# Nanobody variants against the truncated hemoglobin GlbO

The nanobody covered a largely helical surface of GlbO, a group 2 truncated hemoglobin from Actinomycetota, where aromatic side chains lay among arginines and neighboring loops. All structures and effects on binding were computed, and none was tested experimentally.

Target sequence: MSASQPVPAPESRSFYDEVGGADTFARLTHTFYSEVAKDEILRPLYPEEDLGPAERRLRMFLEQYWGGPRTYSEERGHPRLRMRHHPYKIGPIERDAWLRCMHTAIAEIDSQTLDDEHRRALTDYMEMAAQSMVNSPF

Starting nanobody: QWQLVESGGGLVQAGGSLRLSCTASGFTFSWIPNGWYRQTAGNEREWVAFIADGPFTNYADSVKGRFTISRDNAKNTVYLQMNSLKPEDTAVYYCAATSPNTGDFSWGQGTPVTVSS

Predicted starting complex, target first:
């Protein structure tokens, strides 16, 4: 029996939704920055005593990048937005340390949450992102 | 040594169109998420559009349907096509690039757009 009025077409799910949304990106970035806090190569690159703001910034960015909320873009327009022109020297040593921390963070997410195809996509992105820092000063 | 350079701003009549460009030098733009922001005097910058690698684009409600963000990797350039311009679109437009590792922002110098009635 057909409906008596039009039904909106279902919207496709984003990568963000498919991997568990906010909870997954919170876990990912928390584990990542927990590893950064212990890392002898990366920790000195962050002058801040509290890595919480960096964690929140990366989390909001990744959420938006993968199709989640637009919070990152909306917040970065405020006059209190910190413009980061840190002259970090990012070479292969720092790239590898960053990837080690990120691979640990990705690996801590279970396979029901992050199946093989989503895990590969996320890992490939992170490897590209880390290499881009070596090729760029920011 | 790297930089972001916006161009394409100018004077245009209401209802007209402009295409803004943001060209990166000193790094490869194709994997770096990019956005457009705008600012009027005395106000904070407001977000206009965002493009990530792949099909992910987003727009502020005020420009949705009128503005289109795109990327040309061969030219290391991101564009903002602005159609059906209104006087309230008058602003300095800034290209922003995001460090994909940290989420930190970097801005260009801005390109002014004036829309007259």
């Amino acid at each position: 029996m057909s409906a008596s009025q039009p039904v909106p077409a279902p919207e496709s799910r984003s990568f963000y939704d498919e991997v568990g949304g906010a909870d997954t990106f919170a876990r990912l970035t928390h584990t990542f920055y927990s590893e950064v806090a212990k890392d002898e190569i990366l920790r000195p690159l962050y002058p801040e005593e509290d890595l919480g703001p960096a964690e929140r910034r990366l989390r909001m960015f990744l959420e938006q990048y993968w199709g989640g909320p637009r919070t990152y873009s909306e917040e970065r327009g405020h006059p209190r937005l910190r413009m980061r022109h840190h002259p970090y020297k990012i070479g292969p040593i720092e790239r590898d340390a960053w990837l080690r921390c990120m691979h640990t963070a990705i690996a801590e997410i279970d396979s029901q949450t992050l199946d093989d195809e989503h895990r590969r996509a996320l890992t490939d992105y992170m490897e590209m992102a880390a290499q881009s820092m070596v090729n760029s000063p920011f | 040594q790297w930089q972001l350079v916006e161009s394409g701003g100018g004077l245009v009549q209401a209802g007209g169109s402009l295409r803004l460009s943001c060209t990166a030098s000193g790094f490869t733009f194709s994997w770096i998420p990019n956005g457009w922001y705008r600012q009027t005097a005395g106000n904070e910058r407001e977000w206009v559009a965002f493009i990530a690698d792949g099909p992910f684009t987003n727009y502020a409600d005020s420009v949705k349907g009128r503005f289109t963000i795109s990327r040309d990797n061969a030219k290391n350039t991101v564009y903002l096509q602005m159609n059906s311009l209104k006087p309230e679109d008058t602003a300095v437009y800034y290209c922003a690039a995001t460090s994909p590792n940290t989420g930190d922002f970097s801005w260009g110098q801005g390109t002014p757009v004036t829309v007259s009635s």

Numbering ran sequentially along each chain rather than by an antibody convention. Each candidate was made from, and compared with, the running best.

## D53M

Binder Asp53, in CDR2, only grazed target Tyr65. Methionine here was predicted to impair binding. No reliable pose emerged, and so light an original contact did not explain the loss.

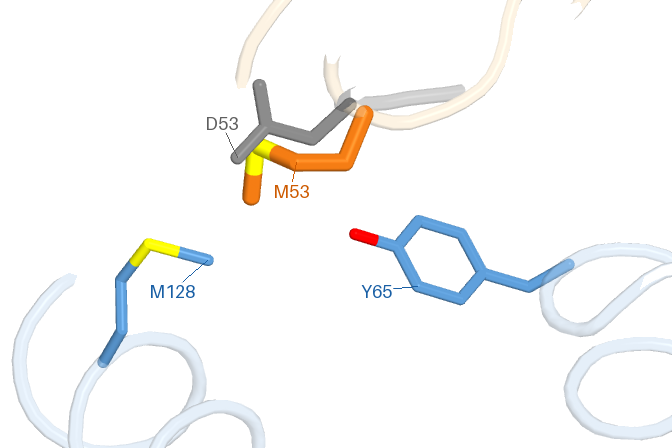
D53M overlaid on the earlier pose, with the old side chain gray, the new one orange, and target Tyr65 and Met128 blue. Here and below, any dashes link polar atoms that lie close in one sampled model; the text counts only contacts that most of the models share.

## Y59W

The backbone of CDR2 Tyr59 hydrogen-bonded to target Arg70. The tryptophan candidate was inferior by the score and could not be placed confidently. Its larger ring may have displaced that backbone.

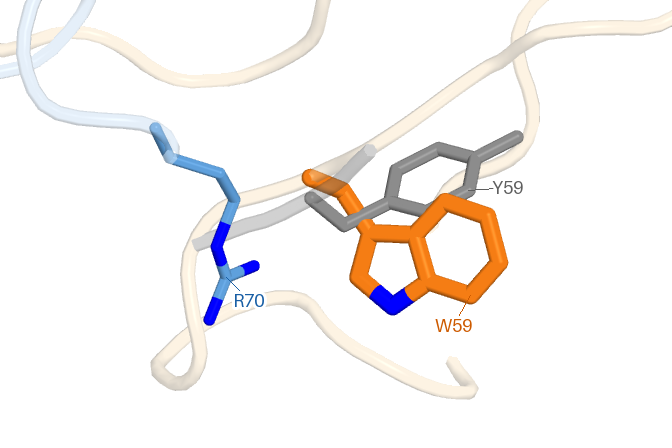
Y59W overlaid on the earlier pose, beside target Arg70.

## P33K

In CDR1, Pro33 rested against target Phe61. Lysine was predicted to destabilize the complex, leaving the pose uncertain. A flexible, charged side chain probably suited this aromatic contact poorly.

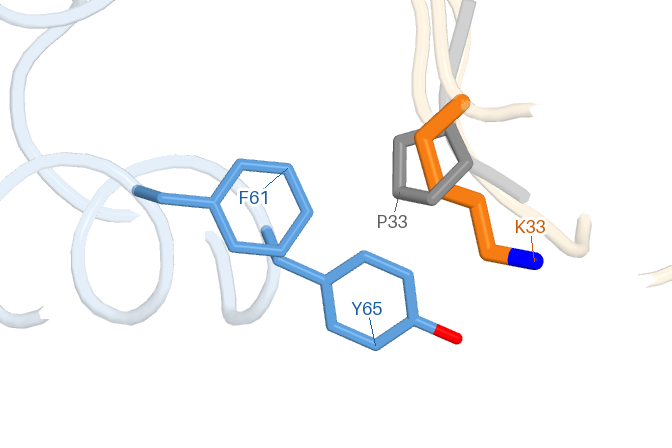
P33K with target Phe61 and Tyr65.

## F50L and D104Q

CDR2 Phe50 lay against target Gln64, while CDR3 Asp104 formed a salt bridge with target Arg57 and touched Arg84. Together, leucine and glutamine were predicted to impair binding. No dependable pose resulted, and losing either the ring or the charge could have been responsible.

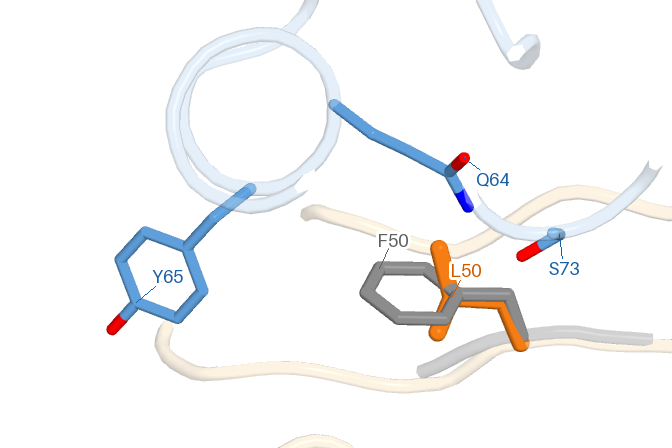
F50L overlaid on the earlier pose, with target Gln64, Tyr65 and Ser73.

## N101K

CDR3 Asn101 nestled against target Trp98, Ala129 and Met133. By the score, lysine was inferior. Its placement was unresolved, but this mostly nonpolar patch plausibly disfavored a long, charged side chain.

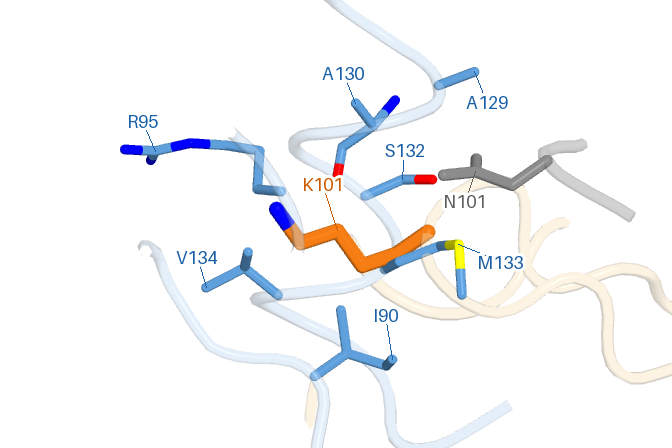
N101K overlaid on the earlier pose, near target Arg95, Ala129 and Met133.

## S99D

Ser99 of CDR3 contacted Phe138, the target's last residue. Aspartate was predicted to improve binding, and this candidate became the running best. Asp99 had no persistent target partner, but binder Phe29 and Trp107 now met target Ile90 and Arg76, respectively, and binder Asn58 hydrogen-bonded to target Gln64. The benefit was probably indirect, perhaps arising from an altered loop conformation.

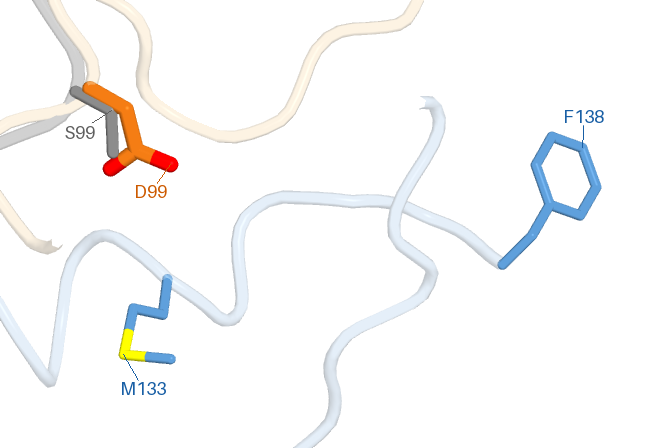
S99D with target Met133 and Phe138.

## N34D and F56Y

CDR1 Asn34 brushed target Phe61, and CDR2 Phe56 leaned on target Gly67. Aspartate and tyrosine together were predicted to stabilize the complex greatly, and both joined S99D in the running best.

Asp34 formed a salt bridge with target Arg76. Tyr56 spread across target Ser14, Phe15, Trp66 and Gly67 and hydrogen-bonded to the Phe15 backbone. Elsewhere, the backbone of binder Gly54 bonded to target Tyr65 and binder Asp104 paired with target Arg84, while binder Phe29 and Asp53 lost their packing against Ile90 and Tyr65. Charge pairing and the added hydroxyl may both have helped, but their contributions could not be separated.

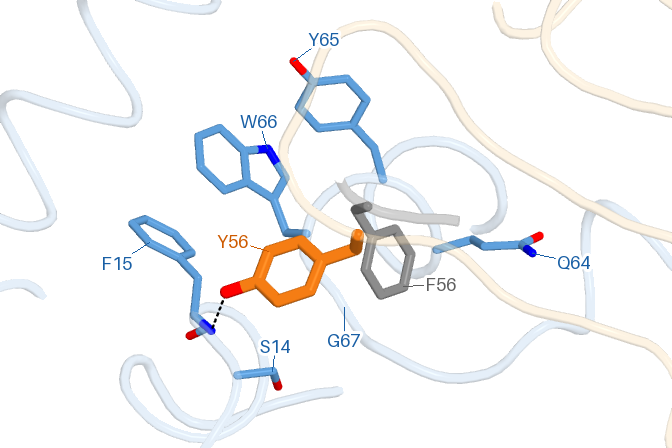
F56Y with target Ser14, Phe15, Trp66 and Gly67.

## G103E

CDR3 Gly103 hydrogen-bonded through its backbone to target Tyr72. Glutamate was predicted to impair binding severely and gave no trustworthy pose. The loop may have needed glycine's small size or backbone freedom to make this bond.

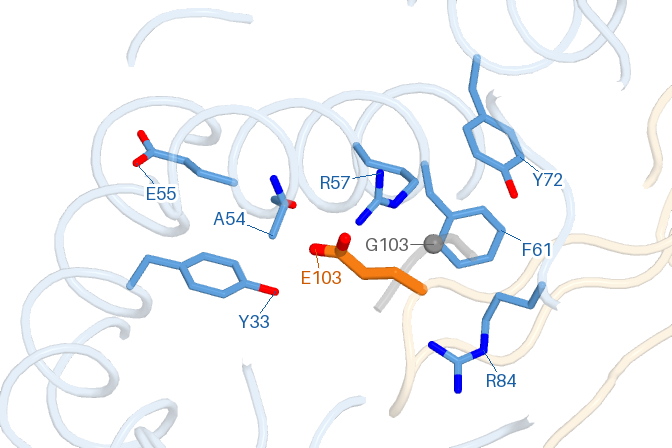
G103E overlaid on the earlier pose, near target Arg57, Phe61 and Tyr72.

## G103Y

Tyrosine replaced the same binder glycine, the partner of target Tyr72. This candidate was far inferior by the score. The ring reached target Arg57, Leu58 and Phe61, but the nanobody shifted. Although binder Trp107 gained target Arg82, binder Ser30, Ala96 and Thr98 lost their packing against target Ser132, Arg76 and Tyr72, respectively. Accommodating the ring apparently cost more than its contacts returned.

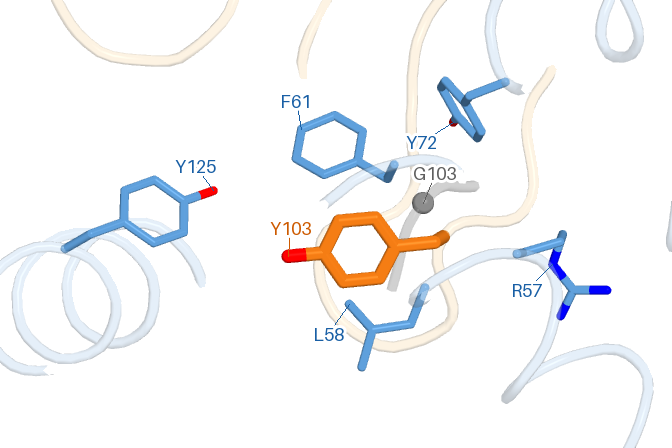
G103Y with target Arg57, Leu58, Phe61 and Tyr72.

## G103Y and F105E

Within CDR3, Gly103 bonded to target Tyr72 and Phe105 lay against target Arg76. Introducing tyrosine and glutamate was predicted to destabilize the complex substantially, and no pose was well defined. An acid near Arg76 did not rescue G103Y, although its own effect remained unknown.

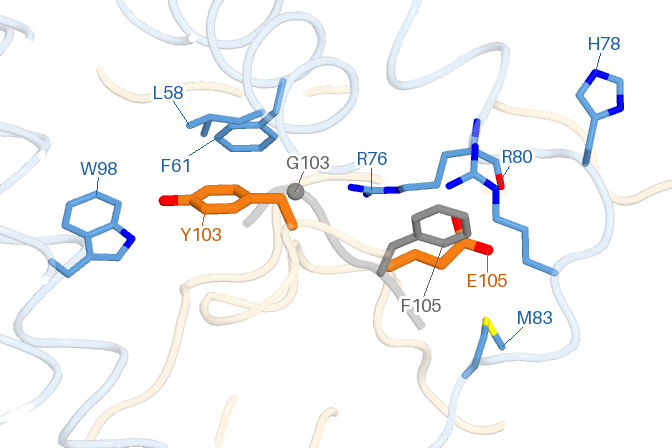
G103Y and F105E with target Leu58, Phe61 and Arg76.

## T98E and N101T

CDR3 Thr98 touched target Phe61 and Tyr72 and hydrogen-bonded to Tyr72 and Arg76. Binder Asn101 contacted target Trp98, Ala129 and Met133, hydrogen-bonding to the first two. The double mutation was markedly inferior by the score.

In a shifted pose, Glu98 kept only the Tyr72 bond, while Thr101 met target Trp98, Tyr125 and Ala129 and bonded to Tyr125. Binder Tyr37 lost target Arg76, and binder Ser30 lost target Ser132. Disruption around Arg76 was a plausible cause, though neither mutation could be singled out.

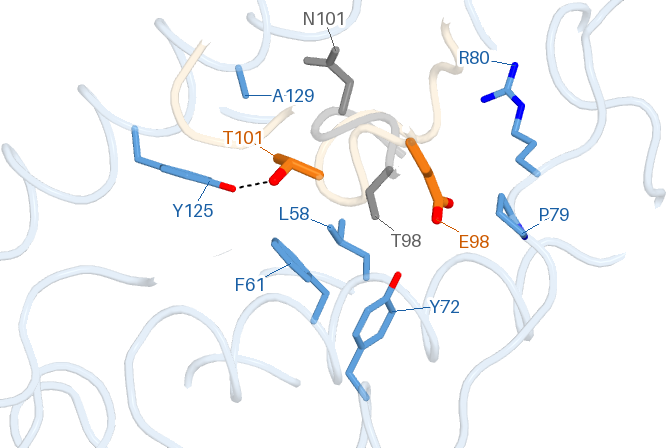
T98E and N101T with target Phe61, Tyr72, Tyr125 and Ala129.

## D104E

Binder Asp104 formed salt bridges with target Arg57 and Arg84. Lengthening it to glutamate left predicted binding essentially unchanged, and aspartate was retained. Glu104 touched both arginines but bridged only to Arg57, while binder Pro100 gained target Ala129. Preserving the charge and the Arg57 pairing appeared sufficient.

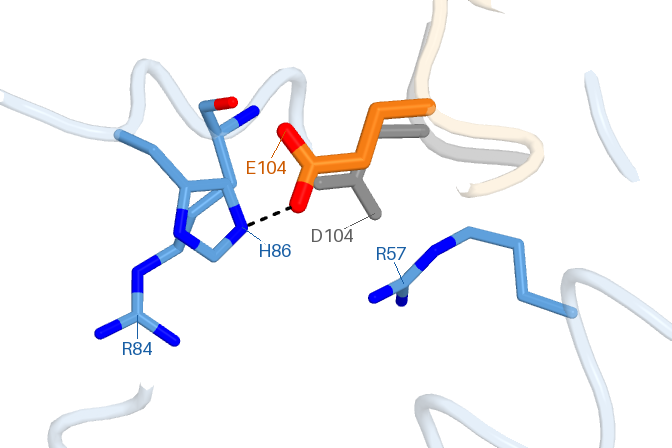
D104E with target Arg57, Arg84 and His86.

## S30I

CDR1 Ser30 sat against target Ser132. Isoleucine was comparable by the score and was not carried forward. It merely skimmed target Ser132 and Asn135, while binder Pro100 met target Ala129 and binder Asn101 bonded to the backbone of target Ala130. The position seemed peripheral, offering little surface for a hydrophobic group to bury.

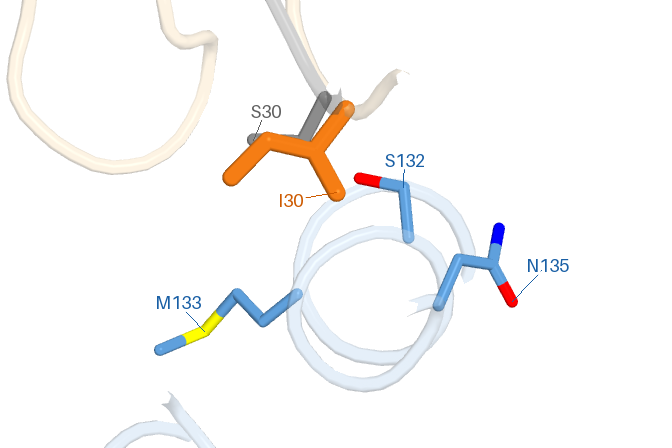
S30I with target Ser132, Met133 and Asn135.

## D34G and G103N

Binder Asp34 paired with target Arg76, and binder Gly103 bonded to target Tyr72. Substituting glycine and asparagine, respectively, was predicted to impair binding greatly. No convincing pose was obtained. Removing the salt bridge, crowding position 103, or both could have accounted for the result.

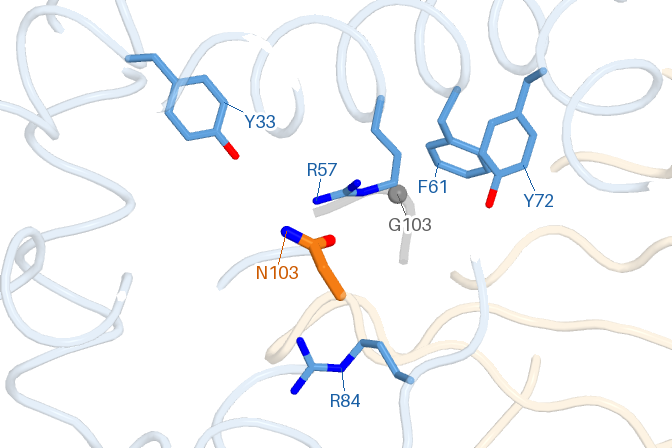
G103N overlaid on the earlier pose, near target Arg57, Phe61 and Tyr72.

## Y56T and A96E

Binder Tyr56 covered target Ser14, Phe15, Trp66 and Gly67, while CDR3 Ala96 touched target Arg76. With threonine and glutamate, the candidate was far inferior by the score. Thr56 only hydrogen-bonded to the backbone of target Tyr65, and Glu96 added a salt bridge to Arg76. Binder Asp53 exchanged its Tyr65 hydrogen bond for packing, and binder Pro100 met target Phe61. Lost aromatic coverage may have outweighed the new bridge, or Glu96 may have competed with Asp34 for the arginine.

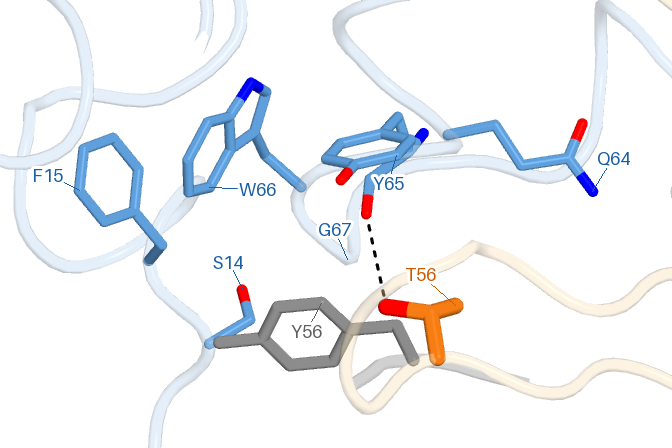
Y56T with target Ser14, Phe15, Tyr65 and Trp66.

## D34W

Tryptophan replaced binder Asp34, the salt-bridge partner of target Arg76. The mutation was predicted to destabilize the complex strongly, and the nanobody's placement became uncertain. The bulky, neutral ring could not form that bridge and probably crowded the site.

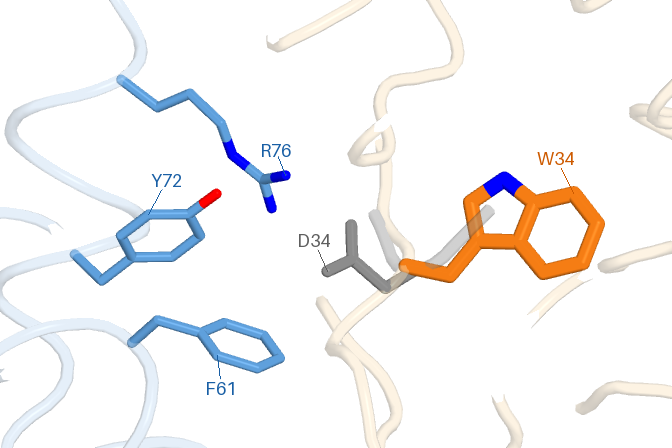
D34W overlaid on the earlier pose, with target Phe61, Tyr72 and Arg76.

## N101Q

Binder Asn101 lay against target Trp98, Ala129 and Met133, with hydrogen bonds from its backbone to Trp98 and from its side chain to the Ala129 backbone. Glutamine made little difference to predicted binding, so the running best stood. Gln101 kept the packing without those bonds, and binder Asp104 lost its bridge to target Arg84. The fit of a neutral amide seemed to matter more than the particular hydrogen bonds.

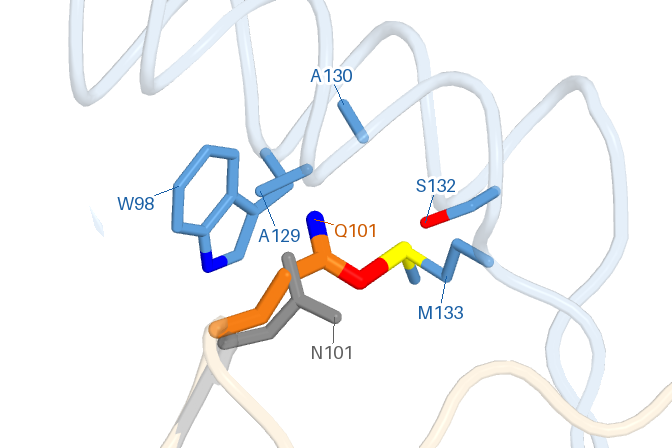
N101Q with target Trp98, Ala129 and Met133.

## N34D, F56Y and S99D combined

The best design overall carried N34D, F56Y and S99D. It was far superior to the starting nanobody by the score, and its interface was modeled with confidence.

Final sequence: QWQLVESGGGLVQAGGSLRLSCTASGFTFSWIPDGWYRQTAGNEREWVAFIADGPYTNYADSVKGRFTISRDNAKNTVYLQMNSLKPEDTAVYYCAATDPNTGDFSWGQGTPVTVSS

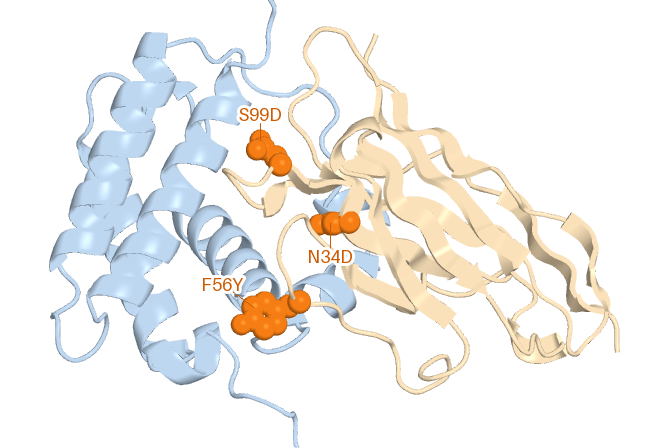
The final complex, with GlbO pale blue, the nanobody pale orange, and the N34D, F56Y and S99D side chains as orange spheres.

The predictions favored a binder that surrounded target Arg76, with a short acid at position 34 supported by Tyr37, Ala96, Thr98, Phe105 and Trp107. In CDR2, they favored tyrosine at 56 across target Phe15 and Trp66, although it was never varied alone. In CDR3, they favored aspartate at 99, a neutral amide at 101, glycine at 103 beside target Tyr72, and either acid at 104 facing target Arg57.

The predictions disfavored adding a side chain at binder position 103, lysine at 33 or 101, tryptophan at 34 or 59, and methionine at 53. New contacts brought no predicted benefit when they came with a shifted pose or with the loss of the aromatic ring at 56.